User: What chemical problem does this site on the pyocin knob domain-containing protein from Enterobacteriaceae pose for a 75-residue minibinder?

Target: MGSENGVSVPDYDNANNIVYNGFYAGRGTSASNYADAYSPLLAMSRDARGVSQLQATTNGRLFLRGAWESAWTNWREAYTTGNTTKASDGTLKAASPVIRIVKSFESNQRNDIDEEGFTWSGVGTVNSEAEGVLITRQNVGVYVISGAASLATSGWQLLPPMDPGGMGELGIVEAEENEGGNITIRLYKRIYILSDDGEIVKTKGEPIDVPPNSWIDVRLDMPEDSIFNQKSLRIPQV

Starting binder: MEELTIEEGVEEFKKLFVEEEEDFQKEILTQLNKEGKIEDILEELAKVRKELGFDGVNYLIDPDPETLEVSVTRL

Here is the predicted structure of the unmutated complex.
């Protein structure tokens, strides 16, 4: 229980009332306005008007918010190595679960495709959060993902193969969620039409496979019974 | 290639898309694609073409993402 200046927090199950320096914990299902009701909270207060709060959760996430005169911001999650991934061009993206698709293991020229917890599953790699996903190549430029619930419902979903030297996108990629729960990824050559009215139009060419120096990124939502979602469940200890 | 006047741009357009042999067009655009300049040069050519009022002809420019070779097809 946190207290400062001889004043106790009368209802620390409501994180909005925690305006004094200290370490606090709500009582699980009775806790409100915590980022995670089952994790400790650190409050930092200059005075009761200006307060910030941190939660480092029991599953390794980091949240912060602040208030001035009881006007609280929303909780914001910091990016960590546990919720980011590297795209084909080397930039960090919000992620988990993520897969990387190539034409085949044998055609791949990228040594970094299986770094940072990615492991091979068919014609691509999956991170630990996407364990159980299988990627198969059906045809030229057609890849089928099984074992996921859907494409991610928030944030980014799909990144085309990108040149690691910074020359840009190497194709046009599309995704379709099938009735059977599989996801079909299609990759096309990017071509240009120089029109008679002086416009340049980028358009889809023929289907192509992923170029050897690149990969397609896909961000997914996993089934409730997946290892990822089982680890993320908050279960009260009795 | 140095700066292009409008007149020079017309001649380059004719060489690349209308009058030149396919091997020459492929070689020039392939080199520009390898230098990362394909979109820039196409935008310049499109500006010149619009100012000159060319009509009735579309071109398909098809760079290969593995070899970087470029082909041009008059549509």

Model: The site mixes greasy and charged side chains along strands with backbone groups open to hydrogen bonding. The starting binder pairs its first strand with the target's Tyr192 and Leu194, and lays its third helix over Tyr192 and Ile200. Residues numbered above 75 are the target's; all mutations are the binder's. Every structure and binding effect here is computed, and none is measured.

User: What happens to affinity when Glu43Ile, Ala46Arg and Tyr59Phe are introduced?

Model: Predicted affinity falls, so the starting design stays. In helix 3, Glu43 grazes the target's Ile200 and Ala46 sits against Gly198 and Ile200, while Tyr59 pairs with Leu194 through its backbone. The variant has no reliable placement. Arginine may crowd alanine's spot, but this round cannot single out a cause.

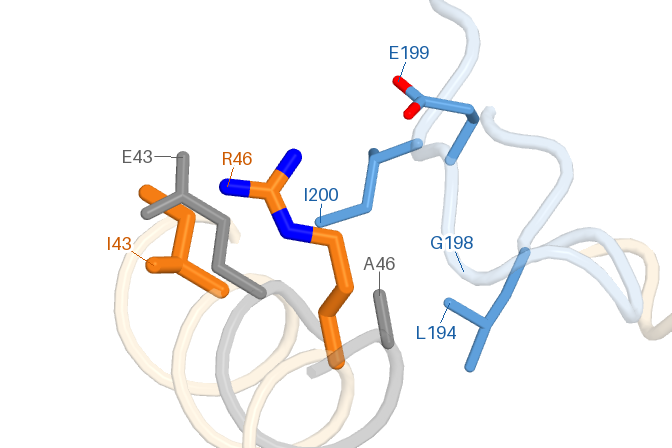
Ala46Arg and Glu43Ile near the target's Gly198 and Ile200, with old side chains gray, new ones orange and target residues blue. Dashes in these pictures mark polar contacts in a single prediction; the description keeps to bonds found in a majority of the models.

User: Is binding gained or reduced with Arg49Ser, Lys50Asn and Asn58Arg?

Model: Neither; it is predicted to be about the same, and none is kept. Arg49 in helix 3 hydrogen-bonds to the backbone of the target's Leu194 and Ser195; serine bonds to Asp196 instead. Position 50 stays marginal. Loop residue 58 gives up its bond to Asp196 and rests against Ile193 and Ser195. These trades may cancel.

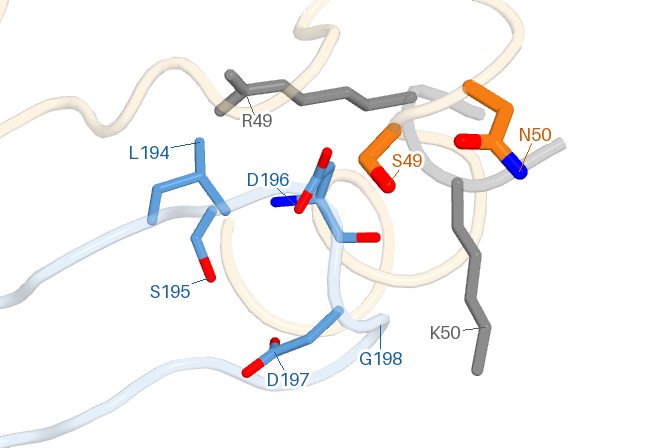
Arg49Ser and Lys50Asn beside target residues Leu194 through Gly198.

User: Before I order Tyr59Phe with Pro63Arg, does that hurt binding?

Model: Yes, predicted binding suffers, and the pair is dropped. Both lie in strand 1, where Pro63 leans on the target's Tyr192, and the variant cannot be placed with confidence. Losing proline's rigid ring could matter, but Tyr59Phe appears in both unfavorable rounds and is also a suspect.

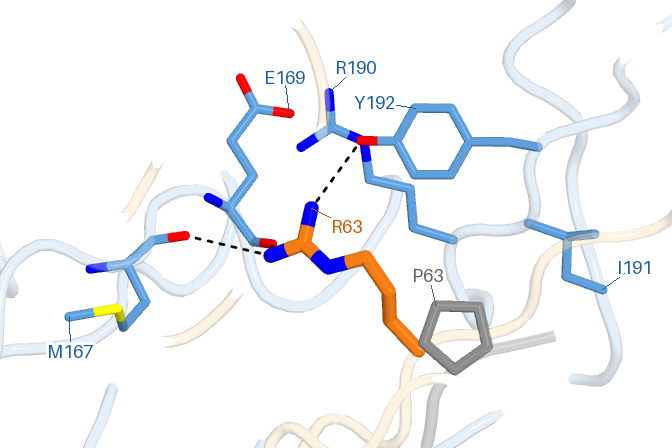
Pro63Arg near the target's Arg190, Ile191 and Tyr192.

User: How does affinity respond to Leu32Met, Ile38Leu and Asp62Glu?

Model: Predicted affinity rises sharply, making this the best design so far. In helix 3, Ile38 only brushes the target's Tyr192, whereas leucine settles against it, perhaps because it branches farther from the backbone. Glu62 in strand 1 keeps aspartate's salt bridge to Lys189 and contact with Ile191. Position 32 in helix 2 has no persistent target contact either way. The credit belongs to the set.

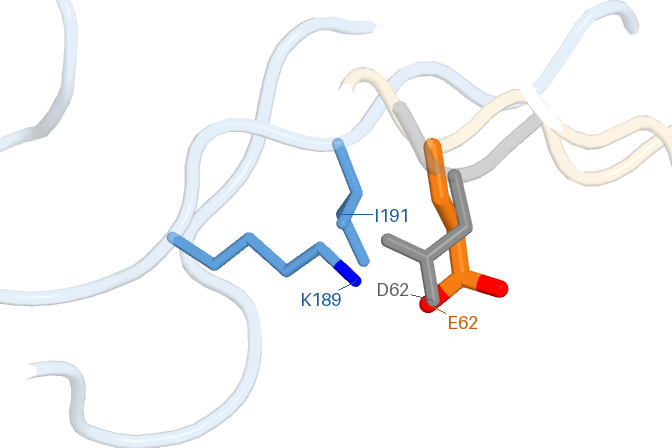
Asp62Glu with the target's Lys189 and Ile191.

User: Do Arg49Phe and Tyr59Leu gain or reduce binding?

Model: Binding is gained in the prediction, and both are carried forward. Phe49 replaces arginine's backbone hydrogen bonds with nonpolar contact against the target's Leu194. Leu59 keeps tyrosine's backbone pairing and packing with that same leucine, and the binder's Val57 gains a backbone bond to Asp196. Together they plausibly give Leu194 greasier surroundings and extend the strand pairing.

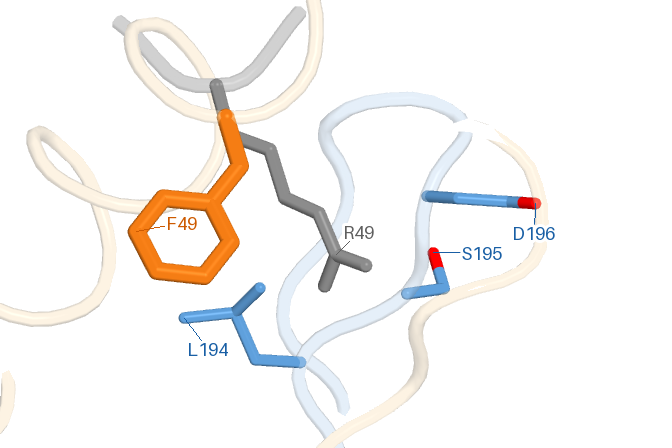
Arg49Phe beside the target's Leu194, Ser195 and Asp196.

User: Would Leu68Gly hurt binding?

Model: No, it is predicted to help, and it joins the best design so far. Leu68 in strand 2 presses against the target's Met167, which glycine hardly reaches. The binder's Asp55 also comes near the like-charged Asp196. These contacts do not explain the gain, though removing bulk may ease the fit beside the Met167 loop.

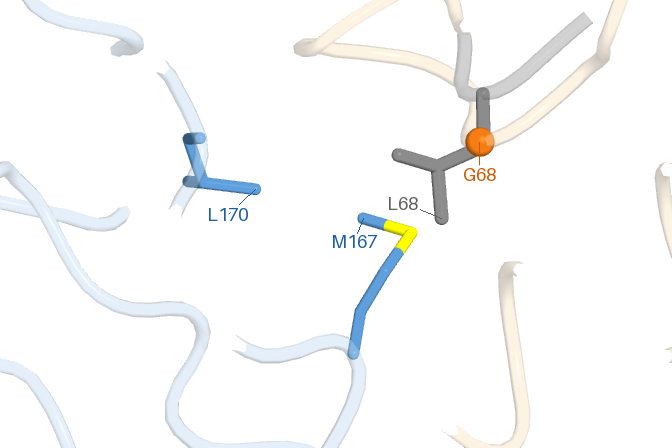
Leu68Gly near the target's Met167 and Leu170.

User: What does Leu38Tyr do to affinity?

Model: Predicted affinity falls steeply, so leucine stays. Tyrosine still meets the target's Tyr192. The binder's Ile61 even gains contact with Leu194, and Glu62 regains a Lys189 salt bridge that had lapsed. The contacts offer no clear cause; the larger, polar-tipped ring may fit poorly where leucine sits well.

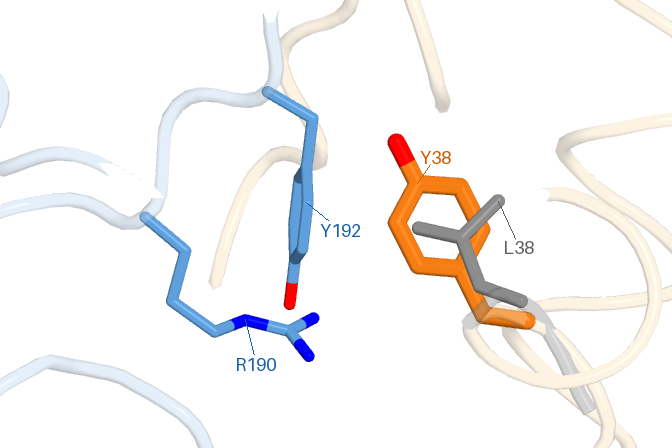
Leu38Tyr beside the target's Arg190 and Tyr192.

User: Is binding gained or reduced with Gly36Met and Gly56Asn?

Model: Reduced, according to the prediction, and both loop glycines stay. Position 36 still only skims the target's Met167, and position 56 keeps its backbone bond to Asp196. Elsewhere, the binder's Asn33 loses its hydrogen bond to Arg190, and Glu39 switches its salt bridge from Lys202 to Arg190. The new side chains may reshape the loops and shift these partners.

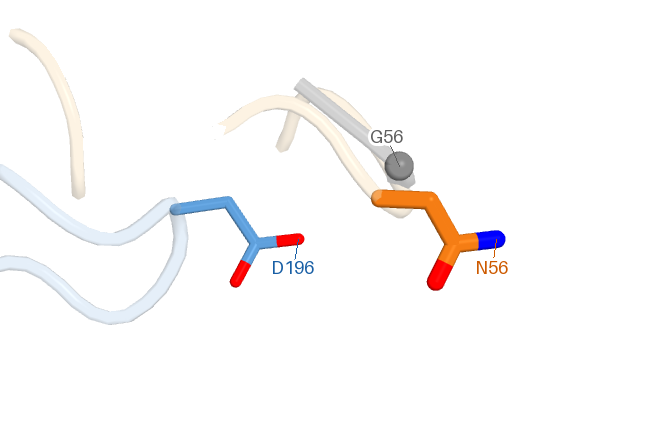
Gly56Asn next to the target's Asp196.

User: If I order Glu12Leu, does binding suffer?

Model: No, it is predicted to be essentially neutral, and it is not adopted. Neither side chain at this helix 1 position keeps contact with the target, which probably explains the indifference. The binder's Asp55 moves away from Asp196 without evident benefit.

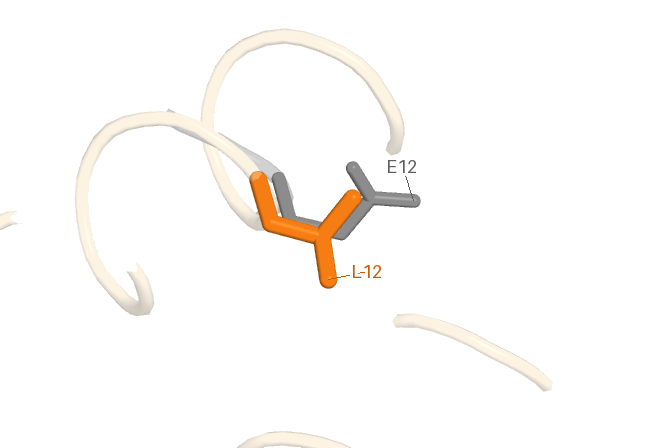
Glu12Leu, with no target residue close enough to be drawn.

User: What happens to affinity with Leu42Lys and Glu66Val?

Model: Predicted affinity drops heavily, and both are discarded. Leu42 in helix 3 lies against the target's Tyr192 and Ile200, and loop residue Glu66 touches Pro212. No dependable pose emerges for the variant. Putting a charge into that hydrophobic patch is the likelier problem, though Val66 could contribute.

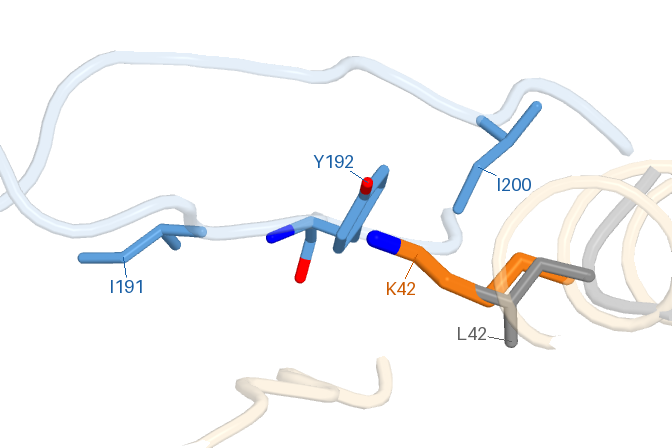
Leu42Lys laid onto the earlier design's pose, near the target's Ile191, Tyr192 and Ile200.

User: Does Ile6Val gain or reduce binding?

Model: Neither; predicted binding is about unchanged, and isoleucine remains. This helix 1 position has no lasting target contact before or after, so trimming one carbon probably matters little.

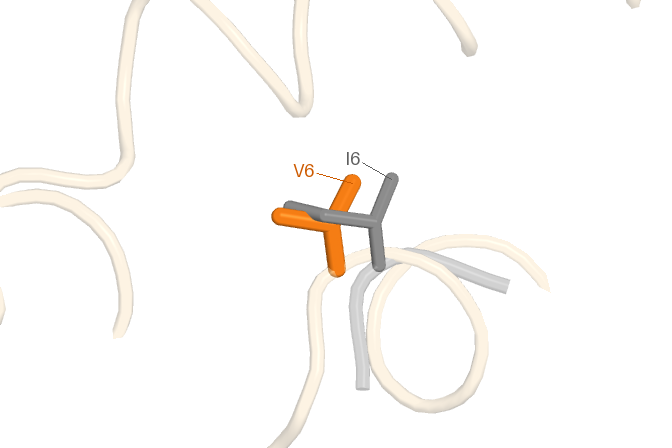
Ile6Val, with no target residue near enough to show.

User: Before I order Gly68Glu with Leu75Gly, do they hurt binding?

Model: Yes, the prediction is weaker binding, so neither is kept. Glu68 restores contact with the target's Met167 but brings a negative charge near Asp163. The terminal residue loses its faint touch on Ile193, and the binder's Asn33 loses its bond to Arg190. Bulk and repulsion at 68 would fit the earlier preference for glycine over leucine, but the two mutations are not separated.

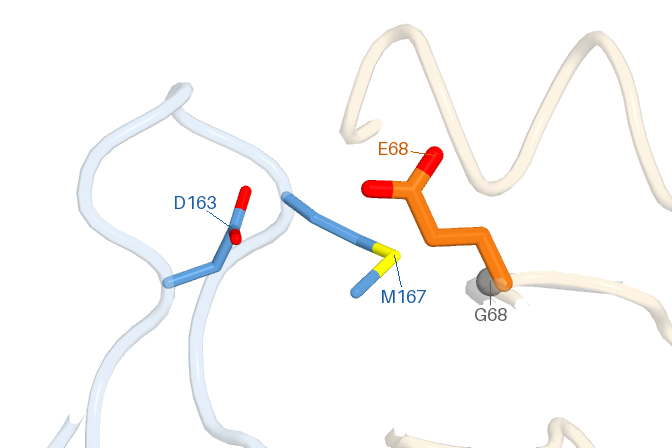
Gly68Glu near the target's Asp163 and Met167.

User: Where does affinity go with Gly36Phe, Lys50Glu and Glu62Tyr?

Model: It is predicted to fall a long way, and the best design so far stands. Gly36 lies just within reach of the target's Gly166 and Met167, Lys50 rests against Asp197, and Glu62 against Ile191. The variant's position on the target is uncertain. Phenylalanine could strain the loop, glutamate could repel Asp197, and tyrosine removes an acid near Lys189; any might be responsible.

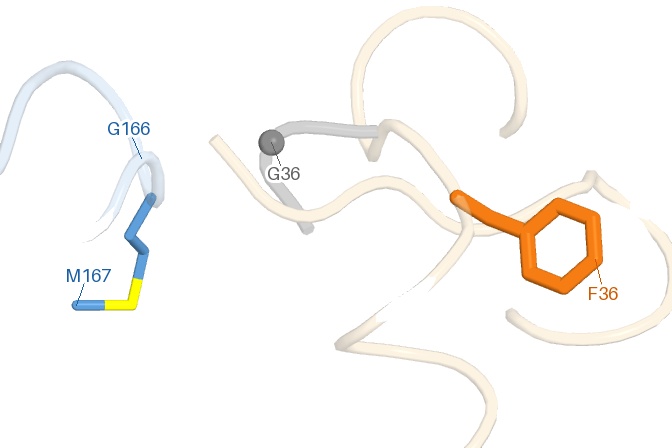
Gly36Phe laid onto the earlier design's pose, beside the target's Gly166 and Met167.

User: Is binding gained or reduced with Ala46Pro and Gly56Phe?

Model: Neither, in the prediction, and they are left out. Proline extends alanine's contact with the target's Gly198 to Leu194 and Ile200. Phe56 trades a backbone hydrogen bond to Asp196 for packing against it, and the binder's Lys50 leaves Asp197. Added packing may be offset by those losses or by proline's strain on the helix.

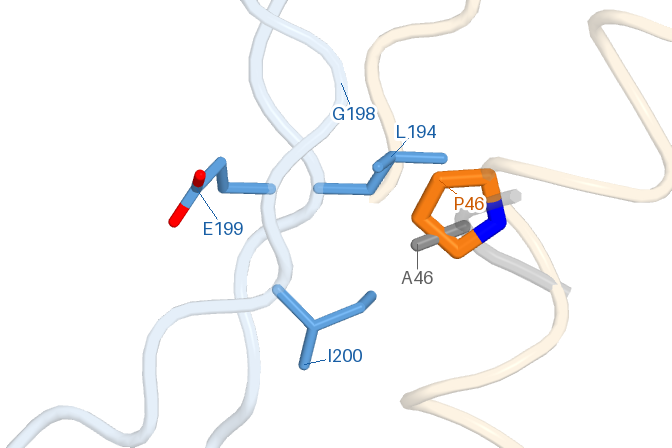
Ala46Pro among the target's Leu194, Gly198 and Ile200.

User: Would Lys34Ile with Pro65Met hurt binding?

Model: Yes, predicted binding suffers badly, and both are rejected. Lys34 in helix 2 grazes the target's Gly165 through Met167; isoleucine grazes only Met167. Loop residue Pro65 nestles against Leu170 and Ile208, while methionine keeps Leu170 but exchanges Ile208 for Met167. The binder's Pro63 also loses Arg190. A loosened loop is plausible, although Lys34Ile may share the blame.

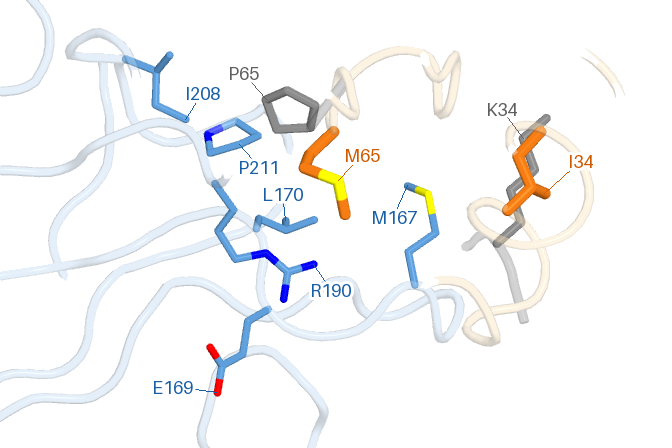
Pro65Met and Lys34Ile near the target's Met167, Leu170 and Ile208.

User: Which design comes out best overall?

Model: The one from round six, carrying Leu32Met, Ile38Leu, Arg49Phe, Tyr59Leu, Asp62Glu and Leu68Gly. It is predicted to bind far better than the start, with a confidently modelled interface.

Final binder: MEELTIEEGVEEFKKLFVEEEEDFQKEILTQMNKEGKLEDILEELAKVFKELGFDGVNLLIEPDPETGEVSVTRL

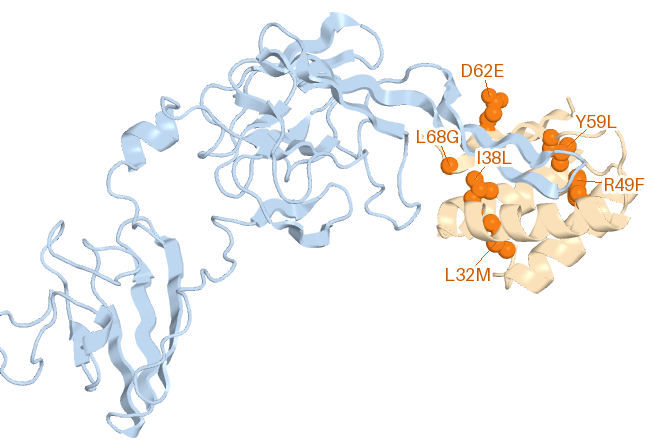
The whole final complex, with the target pale blue, the binder pale orange and side chains that differ from the start as orange spheres.

User: So what does this target want from a binder?

Model: The predictions favor backbone pairing flanked by fitted hydrophobic side chains. Binder positions 57, 59 and 61 pair with the target's Asp196, Leu194 and Tyr192. Leu38 and Leu42 cover Tyr192, with Leu42 also reaching Ile200, while Phe49 and Leu59 meet Leu194. Around these, Asn33 bonds to Arg190, Glu39 to Tyr192 and Lys202, and Glu62 lies against Ile191.

The clearest single-position preferences are leucine over tyrosine at 38 and glycine over leucine at 68. Evidence from combined mutations is less certain, but it favors keeping glycine at 36, a compact residue at 46 and prolines at 63 and 65. It also argues for avoiding a charge at 42 and acids facing the target's Asp163 or Asp197. Added contact alone is no guide to better predicted binding.